Redesigning a nanobody against an Orf172 domain protein

The starting design was a 120-residue nanobody, modelled against the bacteriophage T5 Orf172 DNA-binding domain-containing protein of Gymnopus androsaceus JB14. Every structure here was computed, and every outcome reflects how a predicted interface was rated rather than any measurement. Residues are numbered sequentially along each chain, not by an antibody scheme.

The target sequence, possibly a single domain: MKRSREFLKRRLEVLKARPISAADGPGFLYPFFETDYMVKVGTTVNPCQRKRQWNTDCYNPLRVWYDPIPCPNSHRAEAIAHILLEMRCLDRPKRACLTCGKRHREKFTFNGTRQEILRRVRRVLLRAISM

The starting nanobody: DVQLVESGGGLVQPGGSLRLSCAASGDTSRILFMGWYRQAPGKQRELVATILGGGRTGYADSVKGRFTISRDNAKNTVYLQMNSLRPEDTAVYYCNAILVSESLDLSSYWGQGTLVTVSS

Here is the predicted structure of the unmutated complex.
């Protein structure tokens, strides 16, 4: 269930105004499709290792990975990206994962073809990195 | 398409300094940002420093306070100033550029690398 636009707008303004933390170093934002319409965006310093961890802990052979995007302050970029994605998504599921039983936060559903969704997600990620 | 040419690597004693350069040529107007990676023998390539078009920088914890990334927009050149070098900084250093198309497709370009050896 997605939060209200008013709440998300306030949180975005707070994140944008916050000084960039010295502890927030470079990393990668990585998008993948969990299903045809559901996208996860996470952050990591090692995309190859992170992909192996997902495959070990929560195997999904239908998952489709897209190129990770480097950024100078990866945790800030991820937080902003999640807010922007939530503002645009149809839904943000809260249910436990049927495969591993964990609640995988930061998954978002969208309308459209996979390519249309990927382009919208990429635009959000690039904006979040620059903000 | 973009070509990247690194220079400035070499052999240096611990505590020494080196300045790496990465000159970009070709379709440089599409460059979204640039960065430096390094790869030590037997290890995976790791991100060391990044710089956005607007000048914001980011550094891996292992190099903060010792390395500085900078850009000369007129020359389309990115630099990595490496100070207080340690043996664990020994690696091949690679320059990377990420380009974006009008359709938001991303392309990644790499230089050939320049070897930095820190040894007494």
């Amino acid at each position: 269930m997605k939060r209200s636009r008013e709440f998300l707008k306030r949180r975005l303004e707070v994140l944008k105004a916050r000084p960039i933390s010295a502890a927030d170093g470079p990393g990668f934002l990585y998008p993948f499709f969990e299903t045809d319409y559901m996208v996860k965006v996470g952050t990591t310093v090692n995309p190859c290792q992170r992909k192996r961890q997902w495959n070990t802990d929560c195997y999904n052979p239908l998952r489709v990975w897209y190129d990770p995007i480097p950024c100078p302050n990866s945790h800030r970029a991820e937080a902003i990206a999640h807010i922007l994605l939530e503002m645009r998504c149809l839904d943000r599921p809260k249910r436990a994962c049927l495969t591993c039983g964990k609640r995988h936060r930061e998954k978002f559903t969208f309308n459209g073809t996979r390519q249309e969704i990927l382009r919208r997600v990429r635009r959000v990620l690039l904006r979040a990195i620059s903000m | 398409d973009v070509q990247l040419v690194e220079s400035g690597g070499g052999l240096v004693q611990p505590g020494g300094s080196l300045r790496l350069s990465c000159a970009a040529s070709g379709d440089t107007s599409r460059i979204l940002f640039m960065g430096w990676y390094r790869q030590a023998p037997g290890k995976q390539r790791e991100l060391v420093a990044t710089i956005l078009g607007g000048g914001r920088t980011g550094y891996a914890d292992s190099v903060k306070g010792r390395f500085t990334i900078s850009r000369d927009n007129a020359k389309n050149t990115v630099y990595l100033q490496m100070n207080s070098l340690r043996p664990e900084d020994t690696a091949v250093y690679y320059c990377n550029a990420i380009l974006v198309s009008e359709s938001l497709d991303l392309s990644s370009y790499w230089g050939q690398g320049t070897l930095v050896t820190v040894s007494s």

The nanobody lay across a target strand and a neighbouring helix. Its F33, I98 and L106 covered the strand at I69 and P70, while L32, L104 and D105 met the helix at L126, R123 and R122. In CDR2, L52 touched the target's P72 and I129, and R56 reached the end of the target chain. The framework joined in too, with Y37 and L47 against the target's F28, and Q44 and K64 hydrogen bonding to its N46 and the backbone of A22.

Each variant was built on the best design so far, the current lead. Changes always refer to nanobody residues.

1. The first variant combined F33W in CDR1 with L106V in CDR3. F33 had rested on the target's I69 and P70, and L106 on I69. For predicted binding, the pair presumably made the nanobody inferior to the starting design. The variant could not be placed reliably on the target. Tryptophan may have crowded the strand or valine fallen short of it, but the two effects could not be separated.

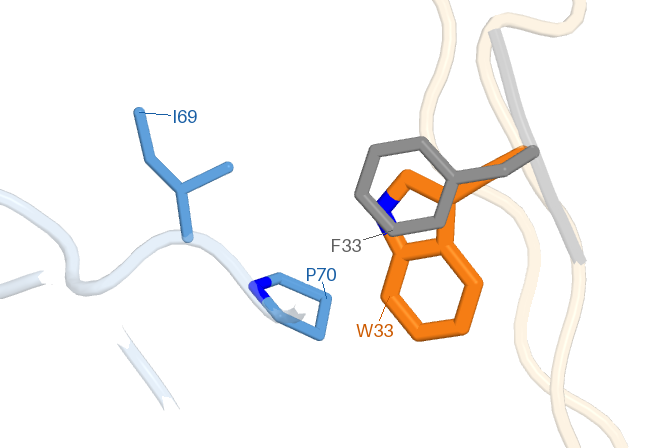
F33W laid onto the earlier pose beside target I69 and P70, with the old side chain gray, the new one orange and target residues blue. Only one of the repeated predictions is pictured each time, with dashes for its possible hydrogen bonds; the discussion ignores those that don't recur across predictions.

2. I98D put an acid in CDR3 where isoleucine had touched the target's P70. The variant was classed as lowering predicted affinity, and it yielded no dependable pose. A charged group is costly to bury, and a proline ring offers it no hydrogen bond in return, which probably explains the drop.

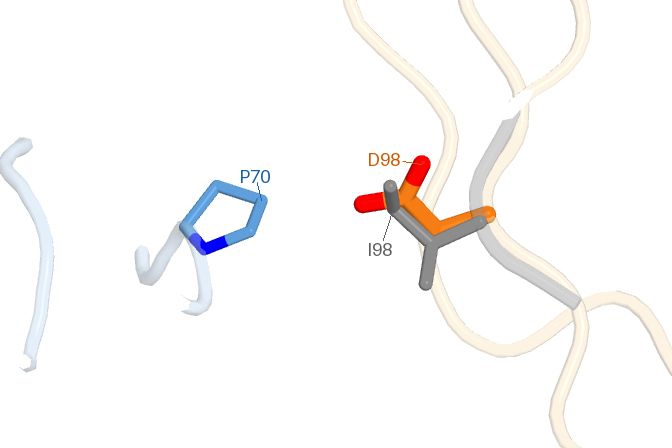
I98D beside target P70.

3. L52R replaced the CDR2 leucine that lay against the target's P72 and I129. The predicted binding outcome, with the current lead as the comparison, was a loss. No convincing arrangement of the complex emerged. Both target residues are nonpolar, so a long, charged side chain was likely a poor match.

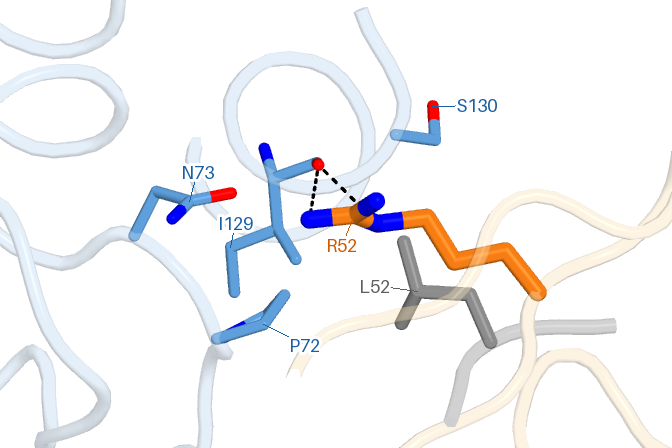
L52R among target P72, N73, I129 and S130.

4. I98F exchanged the isoleucine on the target's P70 for an aromatic ring. Assessed in the model, this nanobody outperformed the current lead and took its place. F98 reached I69 as well as P70, while the nanobody's V100 picked up target L126 and its L106 picked up R122. F33 lost I69, and D105 lost its salt bridge to R122. The added nonpolar contact seems to have outweighed those losses.

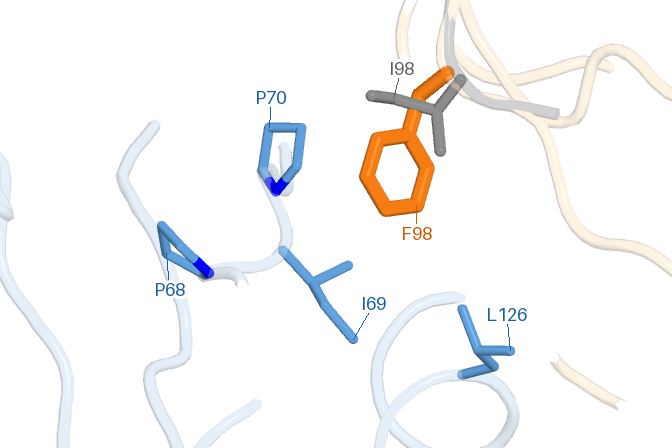
I98F with target P68, I69, P70 and L126.

5. G58K added a long, basic side chain in CDR2, where glycine had only grazed the target's P26 and P72. With this change, the nanobody was expected to grip the target far more loosely than the current lead. Its position on the target became uncertain. The slight contact at glycine may have marked a close approach with no room for lysine.

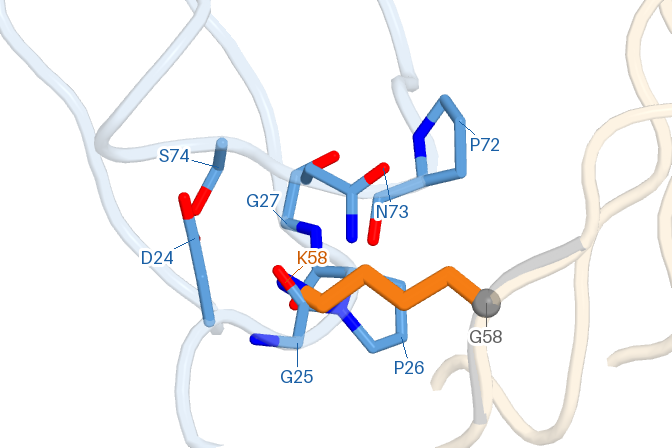
G58K laid onto the earlier pose, near target G25, P26, P72 and N73.

6. F33Y and L106Y introduced tyrosines where F33 had touched the target's P70 and L106 its I69 and R122. Together they presumably left the nanobody inferior to the current lead in predicted binding. The pose shifted: Y33 moved to P72 and I129, while Y106 lay on I69 and P70 and hydrogen bonded to the backbone of P68. New contacts formed with target S130 and I20, but L52 left P72, and the hydrogen bonds from Q44 to N46 and from R56 to the I129 backbone disappeared. The shift apparently cost more than it returned, though neither tyrosine could be blamed alone.

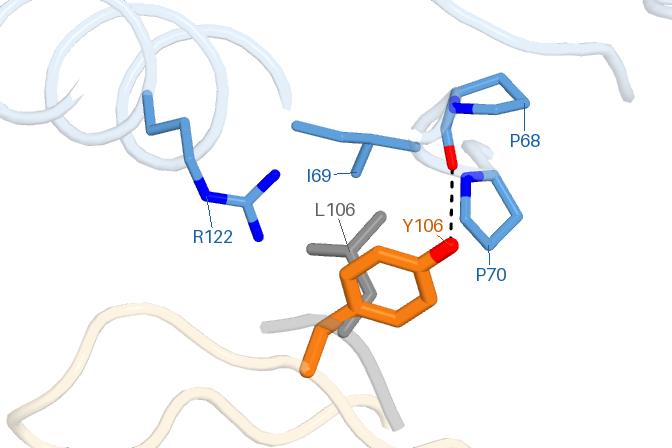
L106Y with target P68, I69, P70 and R122, the old binder laid onto the new pose.

7. G58Y came paired with L104F in CDR3. G58 had skimmed the target's P26 and P72, while L104 had leaned on R119 and R123 and made a backbone hydrogen bond to R122. The variant was rated as sharply lowering predicted affinity, with no trustworthy pose. Crowding at position 58 would fit the lysine result, so this said little about L104F itself.

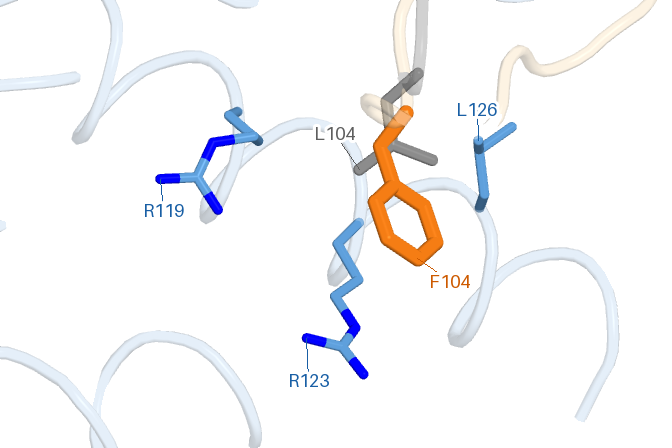
L104F beside target R119, R123 and L126.

8. D105E lengthened a CDR3 acid that by now only brushed the target's R122. Against the current lead, the computed binding outcome was a wash, and the change was not kept. Glutamate made the same marginal contact. The extra reach did not restore the salt bridge, suggesting that this side chain contributed little in this pose.

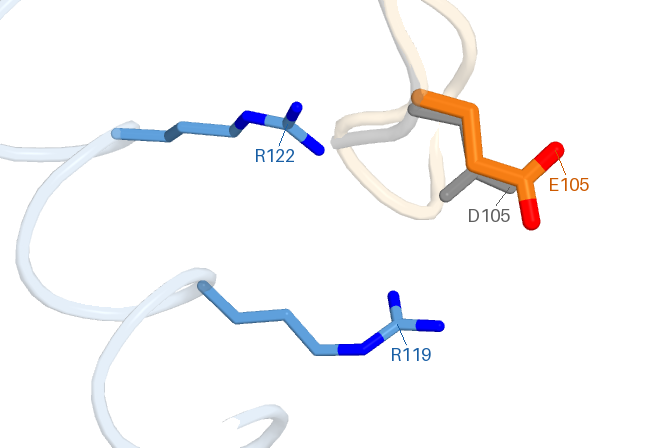
D105E near target R119 and R122.

9. L52M put a flexible, unbranched side chain in place of the leucine on the target's P72 and I129. When modelled, the nanobody underperformed the current lead. Methionine kept both contacts, but over in CDR3, L104 lost its contact with R119 and its backbone hydrogen bond to R122. Leucine's shape may have seated the nanobody better, although the contacts did not show how the effect travelled so far.

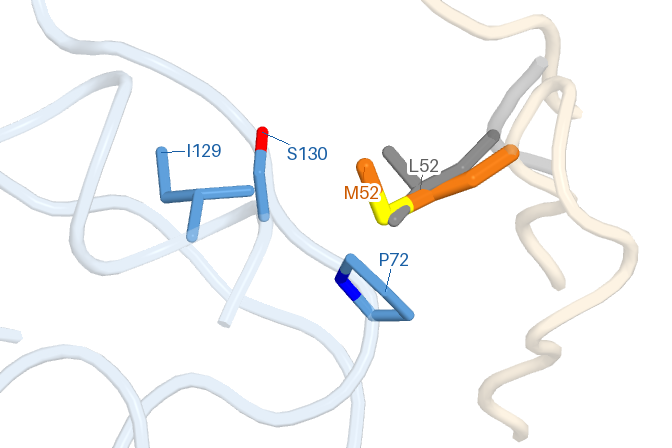
L52M with target P72, I129 and S130.

10. G58W and L106I changed the glycine that skirted the target's P26 and P72 and the leucine that met I69 and R122. Once both were made, the predicted grip was much looser than the current lead's. No reliable pose was found. Tryptophan was the likelier culprit, given the earlier results at position 58, but L106I was not tested alone.

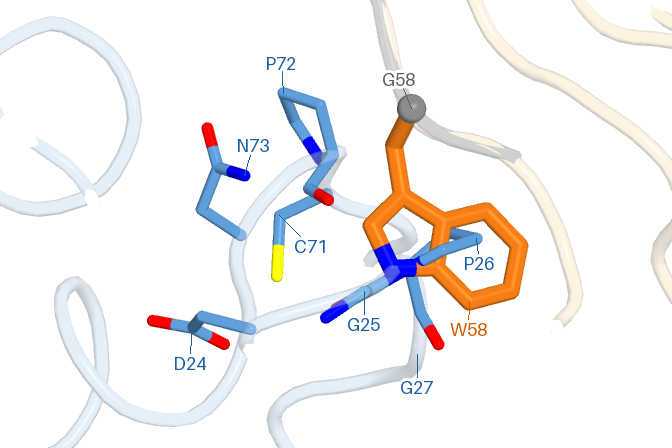
G58W laid onto the earlier pose, among target G25, P26, G27, P72 and N73.

11. F98W enlarged the ring that covered the target's I69 and P70. In the prediction, this made the nanobody far inferior to the current lead, and the complex had no well-defined arrangement. A site that had accepted isoleucine and phenylalanine probably lacked space for tryptophan's double ring.

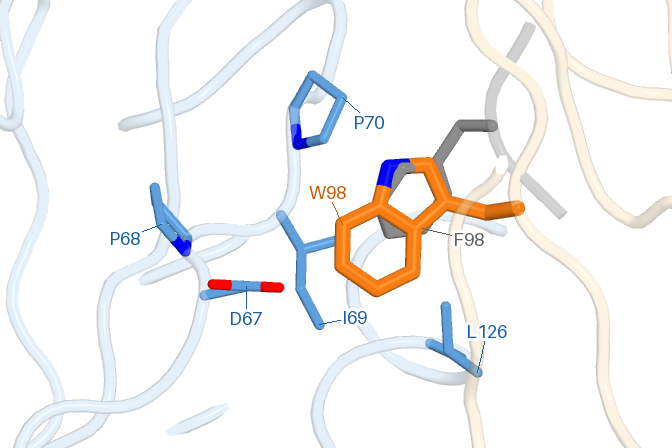
F98W with target D67, P68, I69, P70 and L126.

12. R56E reversed a charge in CDR2. The arginine had hydrogen bonded to the backbone of the target's I129 and M131, while sitting close to the like-charged R76. The variant was classed as preserving predicted affinity, and the lead stayed as it was. E56 touched I20 and P72 and hydrogen bonded to N73. The nanobody's T57 also gained a backbone hydrogen bond to N73, and its K64 bonded to the backbone of target D24. These gains and the relief of repulsion plausibly just offset the arginine's lost bonds.

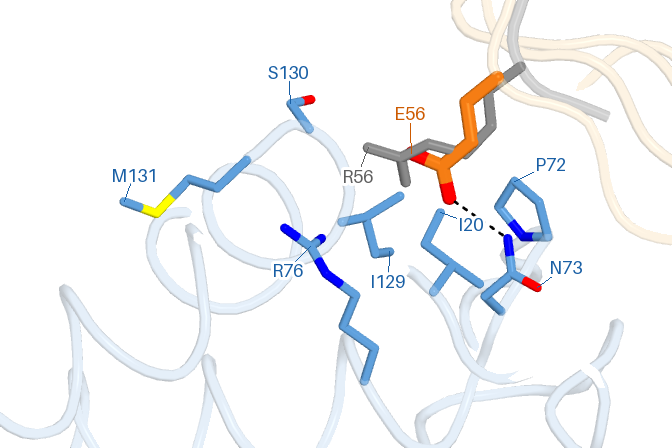
R56E among target I20, P72, N73, R76, I129 and M131.

13. F33I swapped the CDR1 ring resting on the target's P70 for a smaller, branched side chain. The predicted binding outcome was a large gain over the current lead, and the variant became the new lead. I33 simply touched P70 as before, so the contacts did not explain the gain. A more compact residue may have let the surfaces settle together, which would also fit the setbacks in the variants carrying tryptophan or tyrosine here.

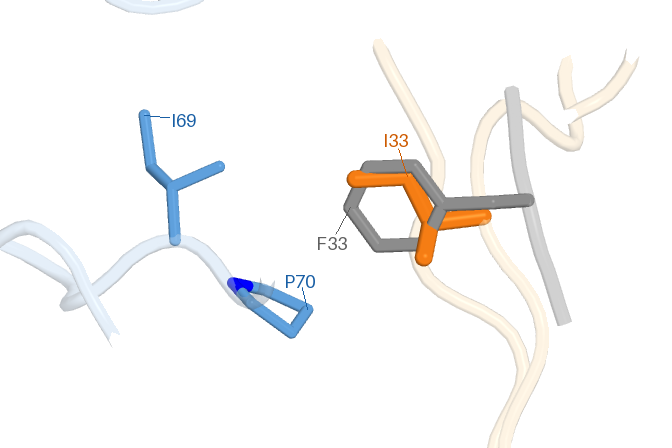
F33I beside target I69 and P70.

14. L32F in CDR1 was combined with F98I, a return to the original CDR3 residue. L32 had made only glancing contact with the target's L126, and F98 had covered I69 and P70. Assessed computationally, the nanobody outperformed the current lead, and both changes were carried forward. F32 lay against L126 and I129, I98 touched only P70, and R56 gained a hydrogen bond to target N73. Better coverage of the helix was a plausible reason, but neither change was isolated, and the best residue at 98 may depend on its neighbours.

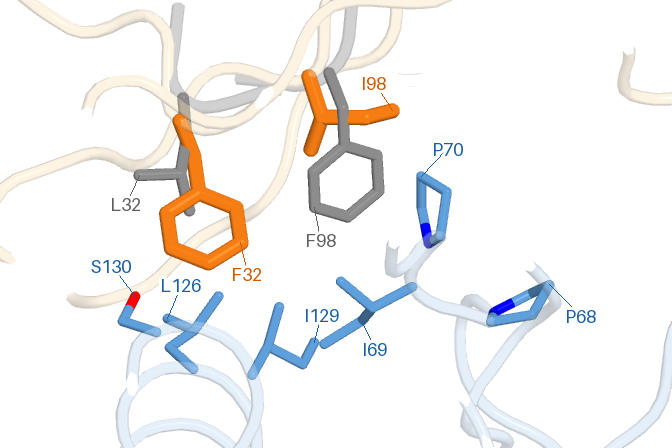
L32F and F98I with target I69, P70, L126 and I129.

15. G58R and L106Y replaced the glycine lightly touching the target's P26 and P72 and the leucine against I69 and R122. With both in place, the nanobody was predicted to hold the target far more loosely than the current lead. It had no credible pose. Arginine probably met the same lack of room as the other large residues at 58, though the tyrosine may have contributed.

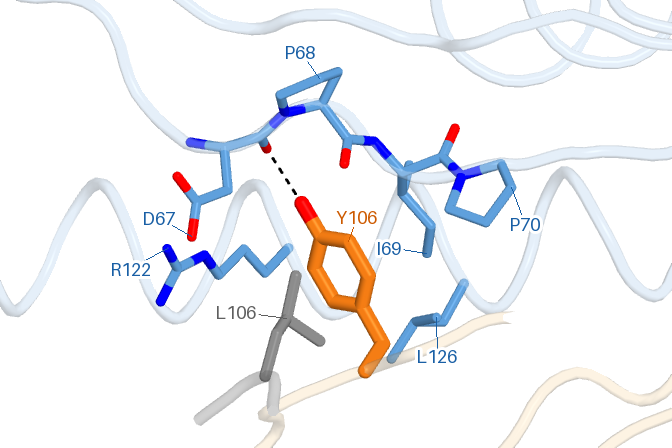
L106Y with target P68, I69, P70 and R122.

16. S103F placed a ring on a CDR3 residue whose backbone hydrogen bonded to the target's R119. For predicted binding, this presumably left the nanobody on par with the current lead, and it was not kept. F103 made the same bond and added no contact. Since the interaction ran through the backbone, the side chain probably mattered little.

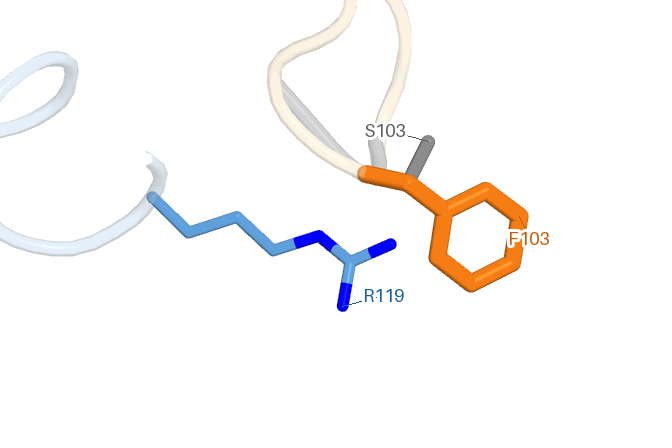
S103F beside target R119.

The best design overall was variant 14, with a confidently predicted interface and far better computed binding than the start. Position 98 had come back to isoleucine, so only L32F and F33I remained as differences.

The final sequence: DVQLVESGGGLVQPGGSLRLSCAASGDTSRIFIMGWYRQAPGKQRELVATILGGGRTGYADSVKGRFTISRDNAKNTVYLQMNSLRPEDTAVYYCNAILVSESLDLSSYWGQGTLVTVSS

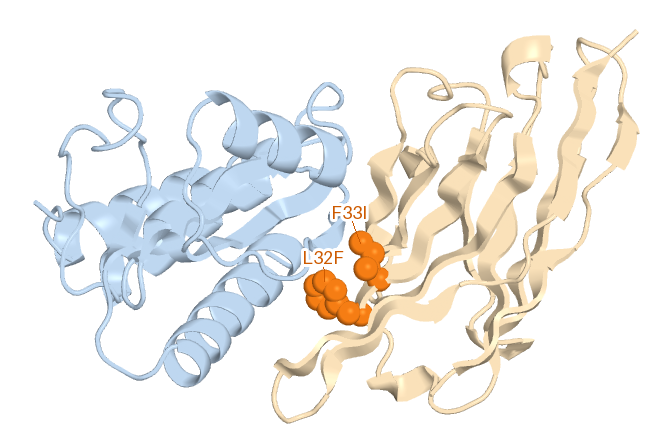
The whole final complex, with the target pale blue, the nanobody pale orange and the side chains that differ from the start as orange spheres.

For this target, the predictions favored well-fitted nonpolar side chains over two patches, I69 to P72 and the helix face at L126 and I129. On the nanobody, that meant a compact isoleucine at 33, leucine at 52, and isoleucine or phenylalanine at 98. The best design paired I98 with F32 against the helix. It also kept V100, L104 and L106 along that helix and the framework contacts of Y37, Q44, L47 and K64, although none of these was tested alone. Positions 56, 103 and 105 tolerated the changes tried without a predicted gain.

The predictions argued against charge at 52 or 98, methionine at 52, tryptophan at 98 and, less certainly, larger rings at 33. Most consistently, they favored leaving glycine at 58, beside the target's P26 and P72, where every variant with a large side chain fared far worse.